Substitutions in a helical minibinder against a DUF2267 protein

The target was a DUF2267 domain-containing protein from Actinomycetes. Its site combined a largely nonpolar helical surface, bordered by charged residues, with an arginine-rich loop.

Target sequence: MKYNEFIEAVAGRVGGSQDEAAVLAVAVLATLAERLTADEAHDLSSELPKALQGPLRGRRSRPAEAFGVDEFVRRVAERAGVGPDRARVGTRAVFATLHEAVSGGEFRDVVAQLPPEFADLIETVPRHTRAPG

Starting binder, 86 residues: SLEEEIRRLEAEIDRLERRHEAVFKMYALQLRRIVAMYKDSGNEEEAEARLRELREEAAEAFSKVDEKYDEAEAKLEEAERKLAAQ

Computed backbone of the complex, before any changes:
């Protein structure tokens, strides 16, 4: 998946501009880099467009942090400058877009490092509809 | 020594990570400012021009950081391979 396609998919899922989607994508990936082992963050980055690899880069010796879903969403909100509800919507949208963008094996490896409380964030993102209003 | 070179390159990668975060925070802040100005003025043409400029500036800054990452990572991988072969 190319960069513009990734950002368009995130924007379509969050119901926002491409600029907001780009901010949310980087915020989620940077937070994911802190939660994953450095090796998994590097492996994930190798399957993404060049412009999305930066947030996942860093020292291979960097220890993974062991925080849960609430702290994940808080960090995304802080990085993106949005409220927690918007950060949660953005996080779900980016995970759904990652599922499309990377190999099934790579996505499974990422999910395997996340505790079970992340299940709601990694589920299929509901499509935006006008109804029920 | 290879160990000293590896430590230097790891420190450089840490600095580049902080630089990437700083570039991103500036981009996110400027985006919010442009959106707020648009809501106040309603001038869609001006807002779009400012967003285009912001995207170009951010892309340039990220690209510079990414180039330095590529150089540092390549050197680090080479140094690590040499150390493992000793």
């Amino acid at each position: 998946m190319k960069y513009n396609e990734f950002i368009e998919a995130v924007a379509g899922r969050v119901g926002g501009s491409q600029d907001e989607a780009a901010v949310l994508a980087v915020a989620v990936l940077a937070t994911l880099a802190e939660r994953l082992t450095a090796d998994e963050a590097h492996d994930l980055s190798s399957e993404l467009p060049k412009a999305l690899q930066g947030p996942l880069r860093g020292r291979r010796s960097r220890p993974a942090e062991a925080f849960g879903v609430d702290e994940f969403v808080r960090r995304v909100a802080e990085r993106a400058g949005v409220g927690p509800d918007r950060a949660r919507v953005g996080t779900r949208a980016v995970f759904a877009t990652l599922h499309e963008a990377v190999s099934g094996g790579e996505f499974r490896d990422v999910v395997a490092q996340l505790p079970p409380e992340f299940a709601d964030l990694i589920e299929t993102v509901p499509r935006h509809t006008r109804a029920p209003g | 020594s290879l160990e000293e070179e590896i430590r230097r390159l790891e420190a450089e990668i840490d600095r580049l990570e902080r630089r990437h975060e700083a570039v991103f925070k500036m981009y996110a802040l400027q985006l919010r400012r442009i959106v707020a100005m648009y809501k106040d003025s309603g001038n869609e043409e001006e807002a779009e021009a400012r967003l285009r400029e912001l995207r170009e500036e951010a892309a340039e800054a990220f690209s510079k950081v990414d180039e330095k990452y590529d150089e540092a990572e390549a050197k680090l991988e080479e140094a690590e391979r040499k150390l493992a072969a000793q």

All structures and binding effects described here were computed, and none was measured in a laboratory.

The binder's first helix laid Phe24, Tyr27, Ala28 and Leu31 over the target's Val23, while Glu10, Ile13 and Asp14 met the target's Arg59. Its second helix supplied salt bridges to the target's Asp19, Lys50 and Arg57. Each variant was made from, and compared with, the incumbent, the best design up to that point. All substitutions were in the binder.

L31E/D70E was predicted to destabilize the complex severely, and no reliable binding pose emerged. Leu31 had rested on the target's Asp19 and Val23, and Asp70 had paired with its Lys50 and Arg57. A carboxylate beside Asp19 could be repulsive, and a longer acid at 70 could misalign the salt bridges, but the two effects were not separated.

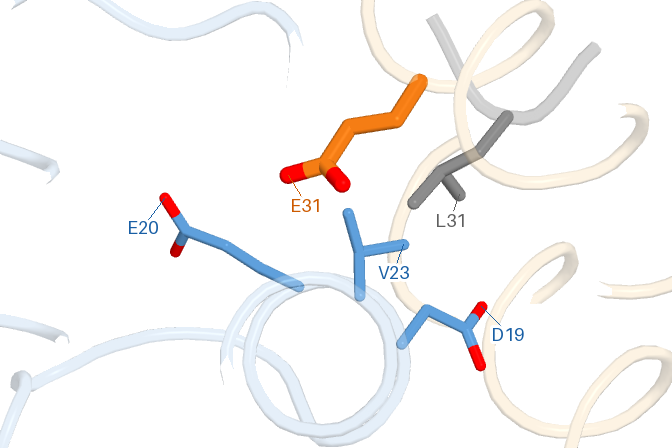
L31E beside target Asp19, Glu20 and Val23, with the old side chain gray, the new one orange and target residues blue. In every panel, a dashed line is a polar contact in that particular model; the description keeps to bonds found in a majority of the models.

With H20L/E21W, predicted affinity fell sharply. The pose was uncertain, leaving only the old contacts as a guide: His20 had covered the target's Gly54 and Pro55, and Glu21 had formed a salt bridge with its Arg79. Losing either the flat ring or the charge pair may have been costly.

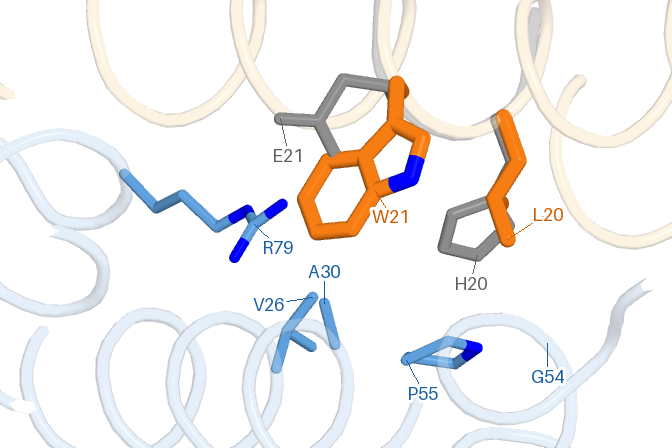
H20L/E21W with target Val26, Ala30, Gly54, Pro55 and Arg79.

E10Q caused a large fall in predicted affinity and left the binder's placement in doubt. Glu10, on the first helix, had lain against the target's Arg59. Glutamine has nearly the same shape, which suggested that the negative charge mattered even without a salt bridge.

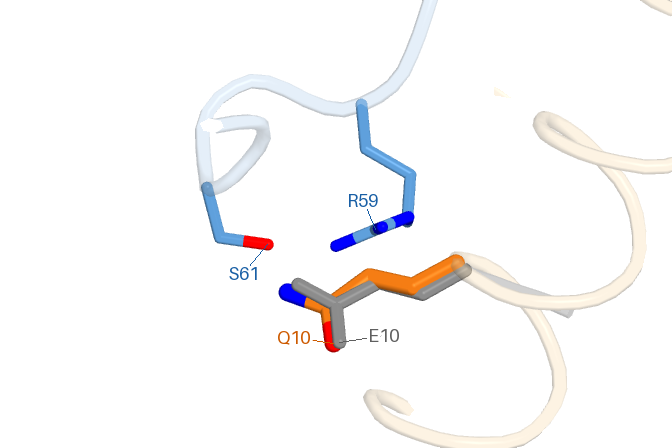
E10Q, overlaid on the incumbent's pose, near target Arg59 and Ser61.

L31K/E73K was predicted to be strongly destabilizing, with no dependable pose. It put a charge where Leu31 had touched the target's Val23 and reversed the charge of Glu73, a partner of the target's Arg57. Either could have been responsible.

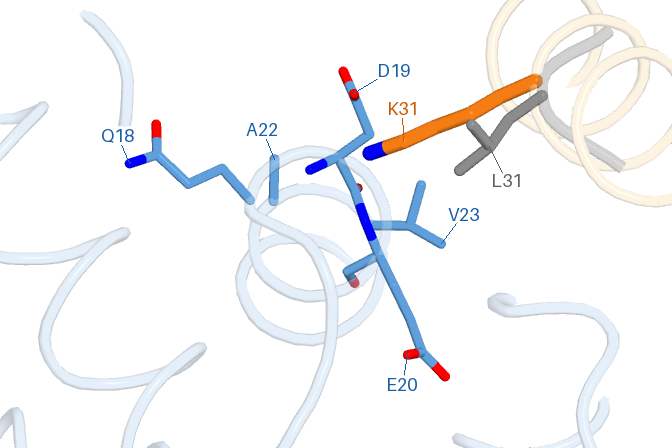
L31K, overlaid on the incumbent's pose, near target Asp19, Glu20 and Val23.

A28V was predicted to stabilize the complex and became the incumbent. Both alanine and valine packed against the target's Val23, so there was no new partner. The two extra methyl groups may simply have filled that nonpolar contact better.

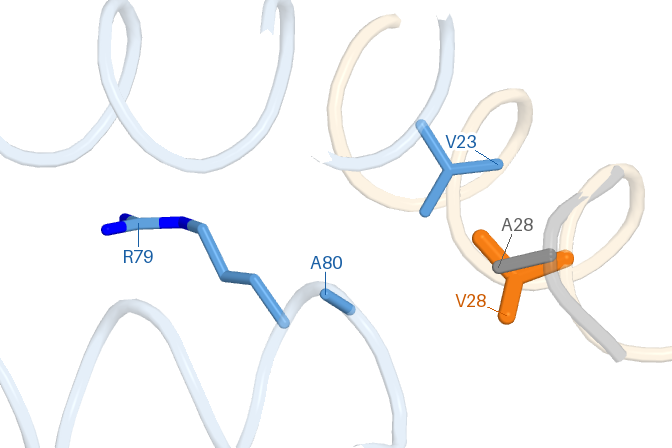
A28V with target Val23, Arg79 and Ala80.

Predicted affinity rose with L31Y, which was carried forward alongside Val28. In the incumbent, Leu31 had packed only against the target's Asp19, whereas tyrosine also reached Glu20. A broad ring with a polar tip plausibly suited this acidic border of the nonpolar patch.

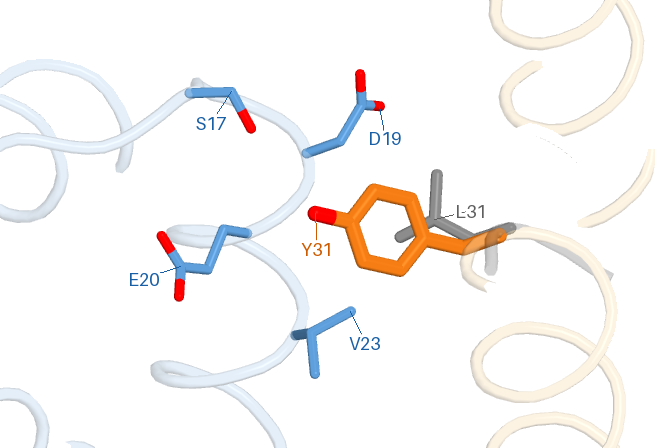
L31Y with target Ser17, Asp19, Glu20 and Val23.

I13V lowered predicted affinity. Ile13 had leaned on Gly58 and Arg59 in the target's loop, and valine, one carbon shorter, made no lasting contact. The binder's Glu10 also lost Arg59, and Glu73 lost Arg57, although Asp66 gained a salt bridge to Arg57. The longer side chain apparently helped seat the loop.

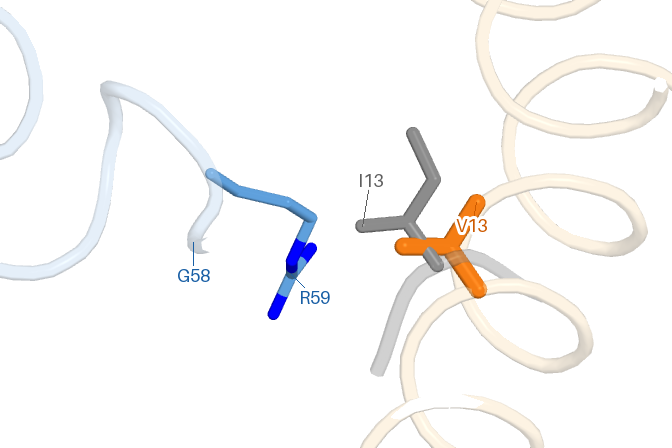
I13V beside target Gly58 and Arg59.

For E10R, predicted affinity dropped steeply. The new arginine found no stable partner where glutamate had met the target's Arg59, and the binder's Ile13 lost the loop too. The binder's Glu73 switched from Arg57 to Arg60 and its Glu17 settled against Gly58, evidently without compensating. Like E10Q, this pointed to a need for negative charge at position 10.

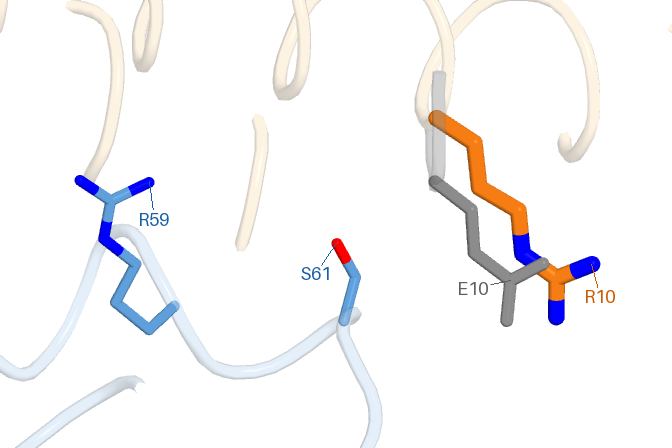
E10R near target Arg59 and Ser61.

E21R/F24A was predicted to destabilize the complex greatly and gave no trustworthy pose. Phe24 had spanned the target's Val23, Val26, Ala27 and Arg79, far more than alanine could cover. An arginine at 21 would also replace attraction to Arg79 with repulsion, so neither substitution could be singled out.

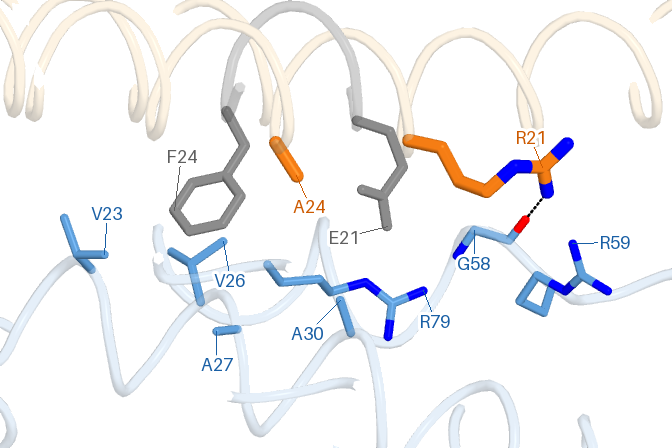
E21R/F24A with target Val23, Val26, Ala27 and Arg79.

Y31I brought a large drop in predicted affinity. Tyrosine had lain on the target's Asp19 and Glu20, but isoleucine only grazed Asp19 and Val23. Since leucine had been workable here and tyrosine better, reach and shape seemed to count for more than hydrophobicity alone.

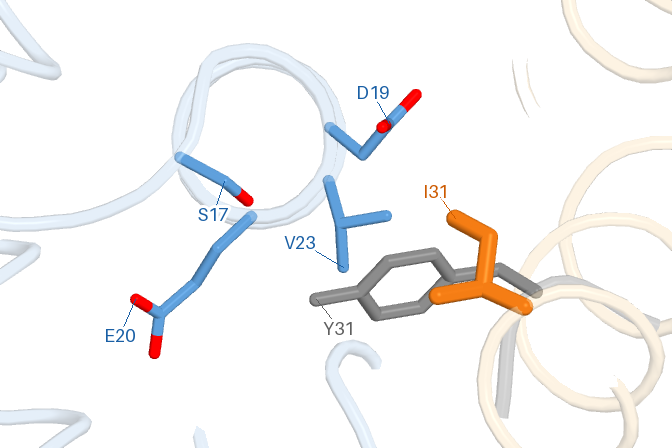
Y31I with target Ser17, Asp19, Glu20 and Val23.

Predicted affinity fell far below the incumbent's with F24M, and the pose became uncertain. Methionine is still nonpolar, but its flexible chain probably could not reproduce the ring's broad contact with the target's Val23, Val26, Ala27 and Arg79.

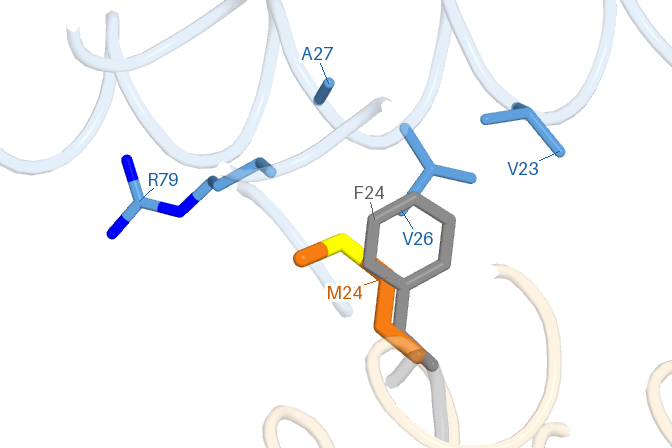
F24M with target Val23, Val26, Ala27 and Arg79.

H20Y/L51F was predicted to stabilize the complex and became the new incumbent, retaining Val28 and Tyr31. Tyr20 kept histidine's contacts with the target's Gly54 and Pro55, offering them a larger ring. On the second helix, Phe51 packed against the target's Asp19, which leucine had only brushed. The binder's Tyr31 gained the target's Val23 as Val28 lost it, and Asp66 gained a salt bridge to Arg57. Either new ring, or both, could account for the improvement.

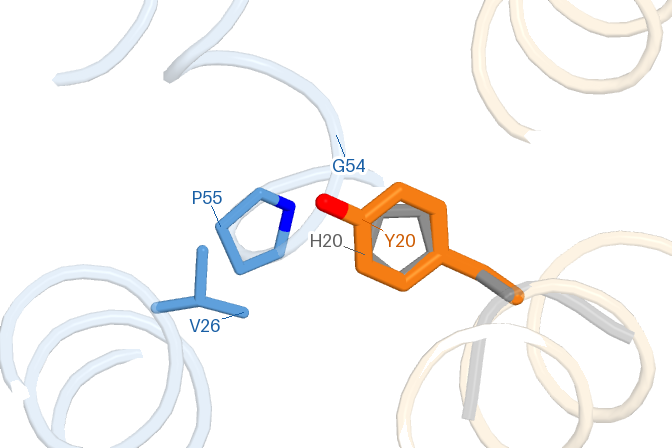
H20Y with target Val26, Gly54 and Pro55.

Y20F/F24M made predicted affinity fall steeply, with no credible pose. It removed the hydroxyl from the ring over the target's Gly54 and Pro55, and also replaced Phe24. Because F24M alone had already been very damaging, this variant said little about the hydroxyl.

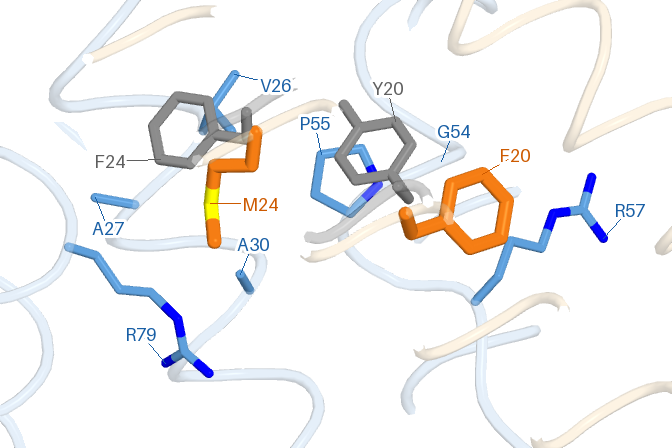
Y20F/F24M with target Val26, Ala27, Gly54, Pro55 and Arg79.

A large destabilization was predicted for Y27L/A59Q, whose binding mode remained unresolved. The binder's Tyr27 had packed on the target's Val23, while its Ala59, on the second helix, had no persistent target contact. Loss of the ring was the more direct explanation, but an effect of glutamine on the binder's own packing could not be excluded.

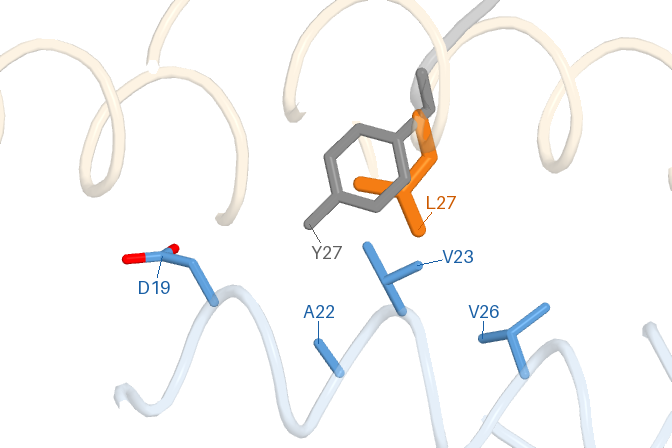
Y27L with target Asp19, Ala22, Val23 and Val26.

R55N sharply reduced predicted affinity and yielded no reliable pose. The binder's Arg55 had reached from the second helix to form a salt bridge with the target's Asp19. Asparagine, short and neutral, presumably could not replace it.

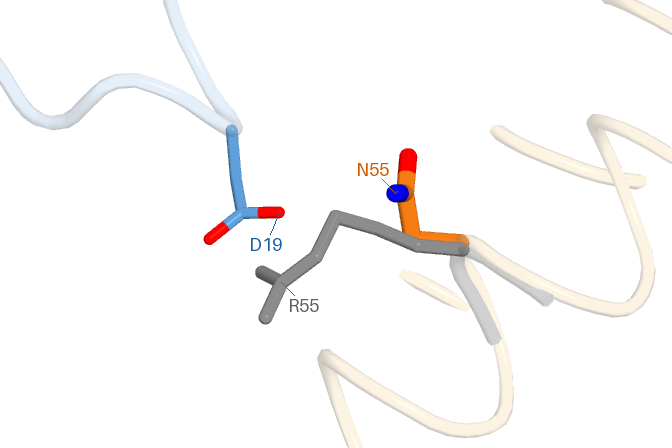
R55N, overlaid on the incumbent's pose, near target Asp19.

F24Q was predicted to destabilize the complex heavily, and the binder could not be placed with confidence. A flexible polar amide was probably a poor substitute for a ring lying on the target's Val23, Val26 and Ala27.

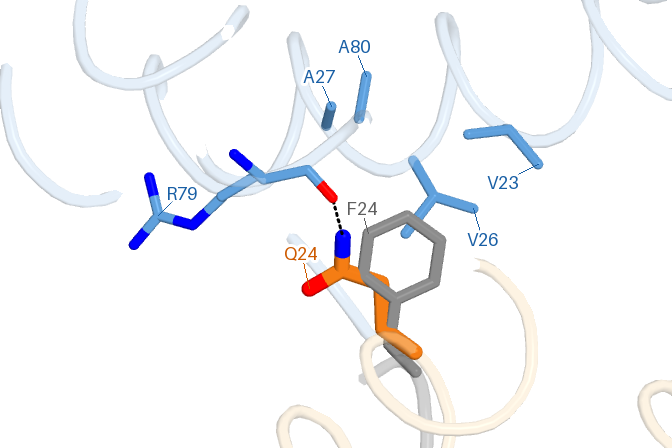
F24Q with target Val23, Val26, Ala27, Arg79 and Ala80.

With E73Q, predicted affinity fell. Glu73's salt bridge to the target's Arg57 disappeared, and glutamine made no sustained contact. The binder's Glu10, Ile13 and Asp14 also stopped packing on the target's Arg59, suggesting that this charge pair helped position the loop against both helices.

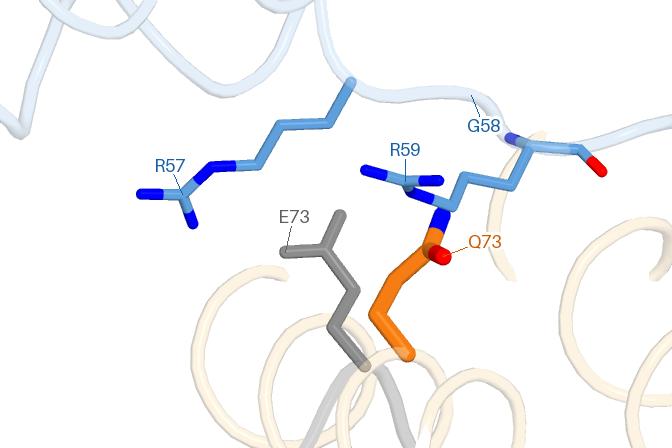
E73Q near target Arg57, Gly58 and Arg59.

F24W produced a large fall in predicted affinity, without a dependable pose. Tryptophan preserved aromatic character but may have been too bulky for the space over the target's Val23, Val26 and Ala27. With the alanine, methionine and glutamine variants, this suggested a close fit to phenylalanine's size and shape.

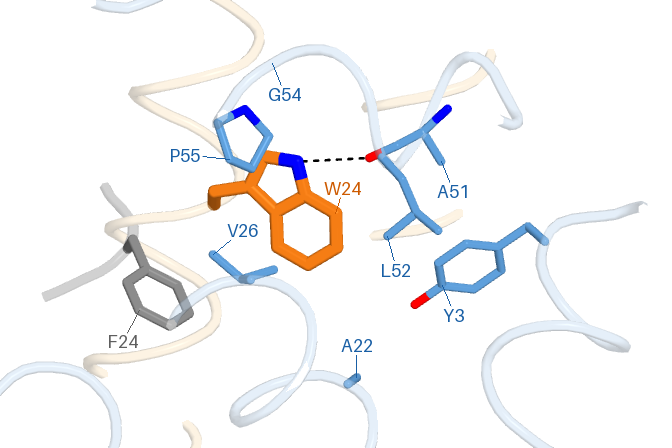
F24W with target Ala22, Val26, Leu52, Gly54 and Pro55.

E17F/S63E was predicted to destabilize the complex. The binder's Glu17 had only skimmed the target's Arg57, Gly58 and Arg62, whereas phenylalanine packed on Pro55, Gly58 and Arg59. The binder's Tyr20 also gained the target's Val26, but Glu10, Ile13 and Asp14 lost their packing on Arg59. The ring may have displaced better contacts than it made. Position 63 held no steady target contact before or after, though its contribution was not tested separately.

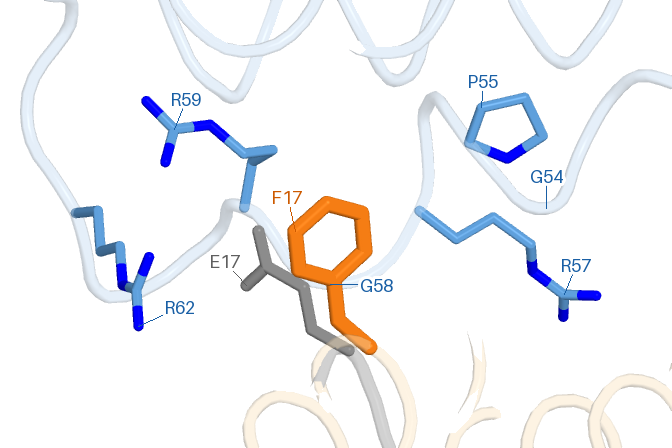
E17F with target Pro55, Arg57, Gly58, Arg59 and Arg62.

The best design overall was therefore H20Y/A28V/L31Y/L51F. Its predicted affinity was far above that of the starting binder, and its interface was modelled with confidence.

Final sequence: SLEEEIRRLEAEIDRLERRYEAVFKMYVLQYRRIVAMYKDSGNEEEAEARFRELREEAAEAFSKVDEKYDEAEAKLEEAERKLAAQ

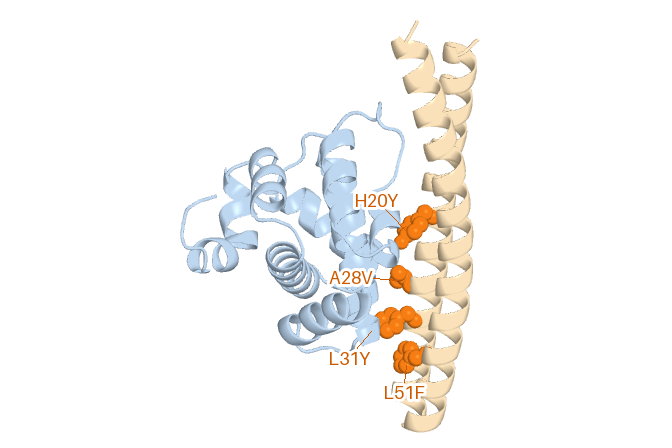
The whole final complex, with the target pale blue, the binder pale orange and the side chains that differ from the start as orange spheres.

The predictions favored a binder with a well-fitted aromatic center. Phe24 covered the target's Val23, Val26, Ala27 and Arg79, and no smaller, more flexible, polar or larger replacement tried matched it. Around it, the preferred residues were Tyr27 on Val23, valine at 28, and Tyr31 across Asp19, Glu20 and Val23. Tyr20 over the target's Gly54 and Pro55 and Phe51 against its Asp19 were favored as a pair.

At the edges, the predictions favored complementary charge: binder Arg55 for target Asp19, Glu10 and Asp14 for Arg59, and Glu73 for Arg57, with Ile13 long enough to reach the loop. The best design also kept Glu21 paired with the target's Arg79, Asp66 with Arg57, and Asp70 with Lys50 and Arg57, although none was tested alone. The changes to avoid were neutralizing or reversing the charges at 10, 55 and 73, shortening Ile13, replacing Phe24, putting isoleucine or probably a charge at 31, and possibly adding bulk at 17 beside the arginine-rich loop.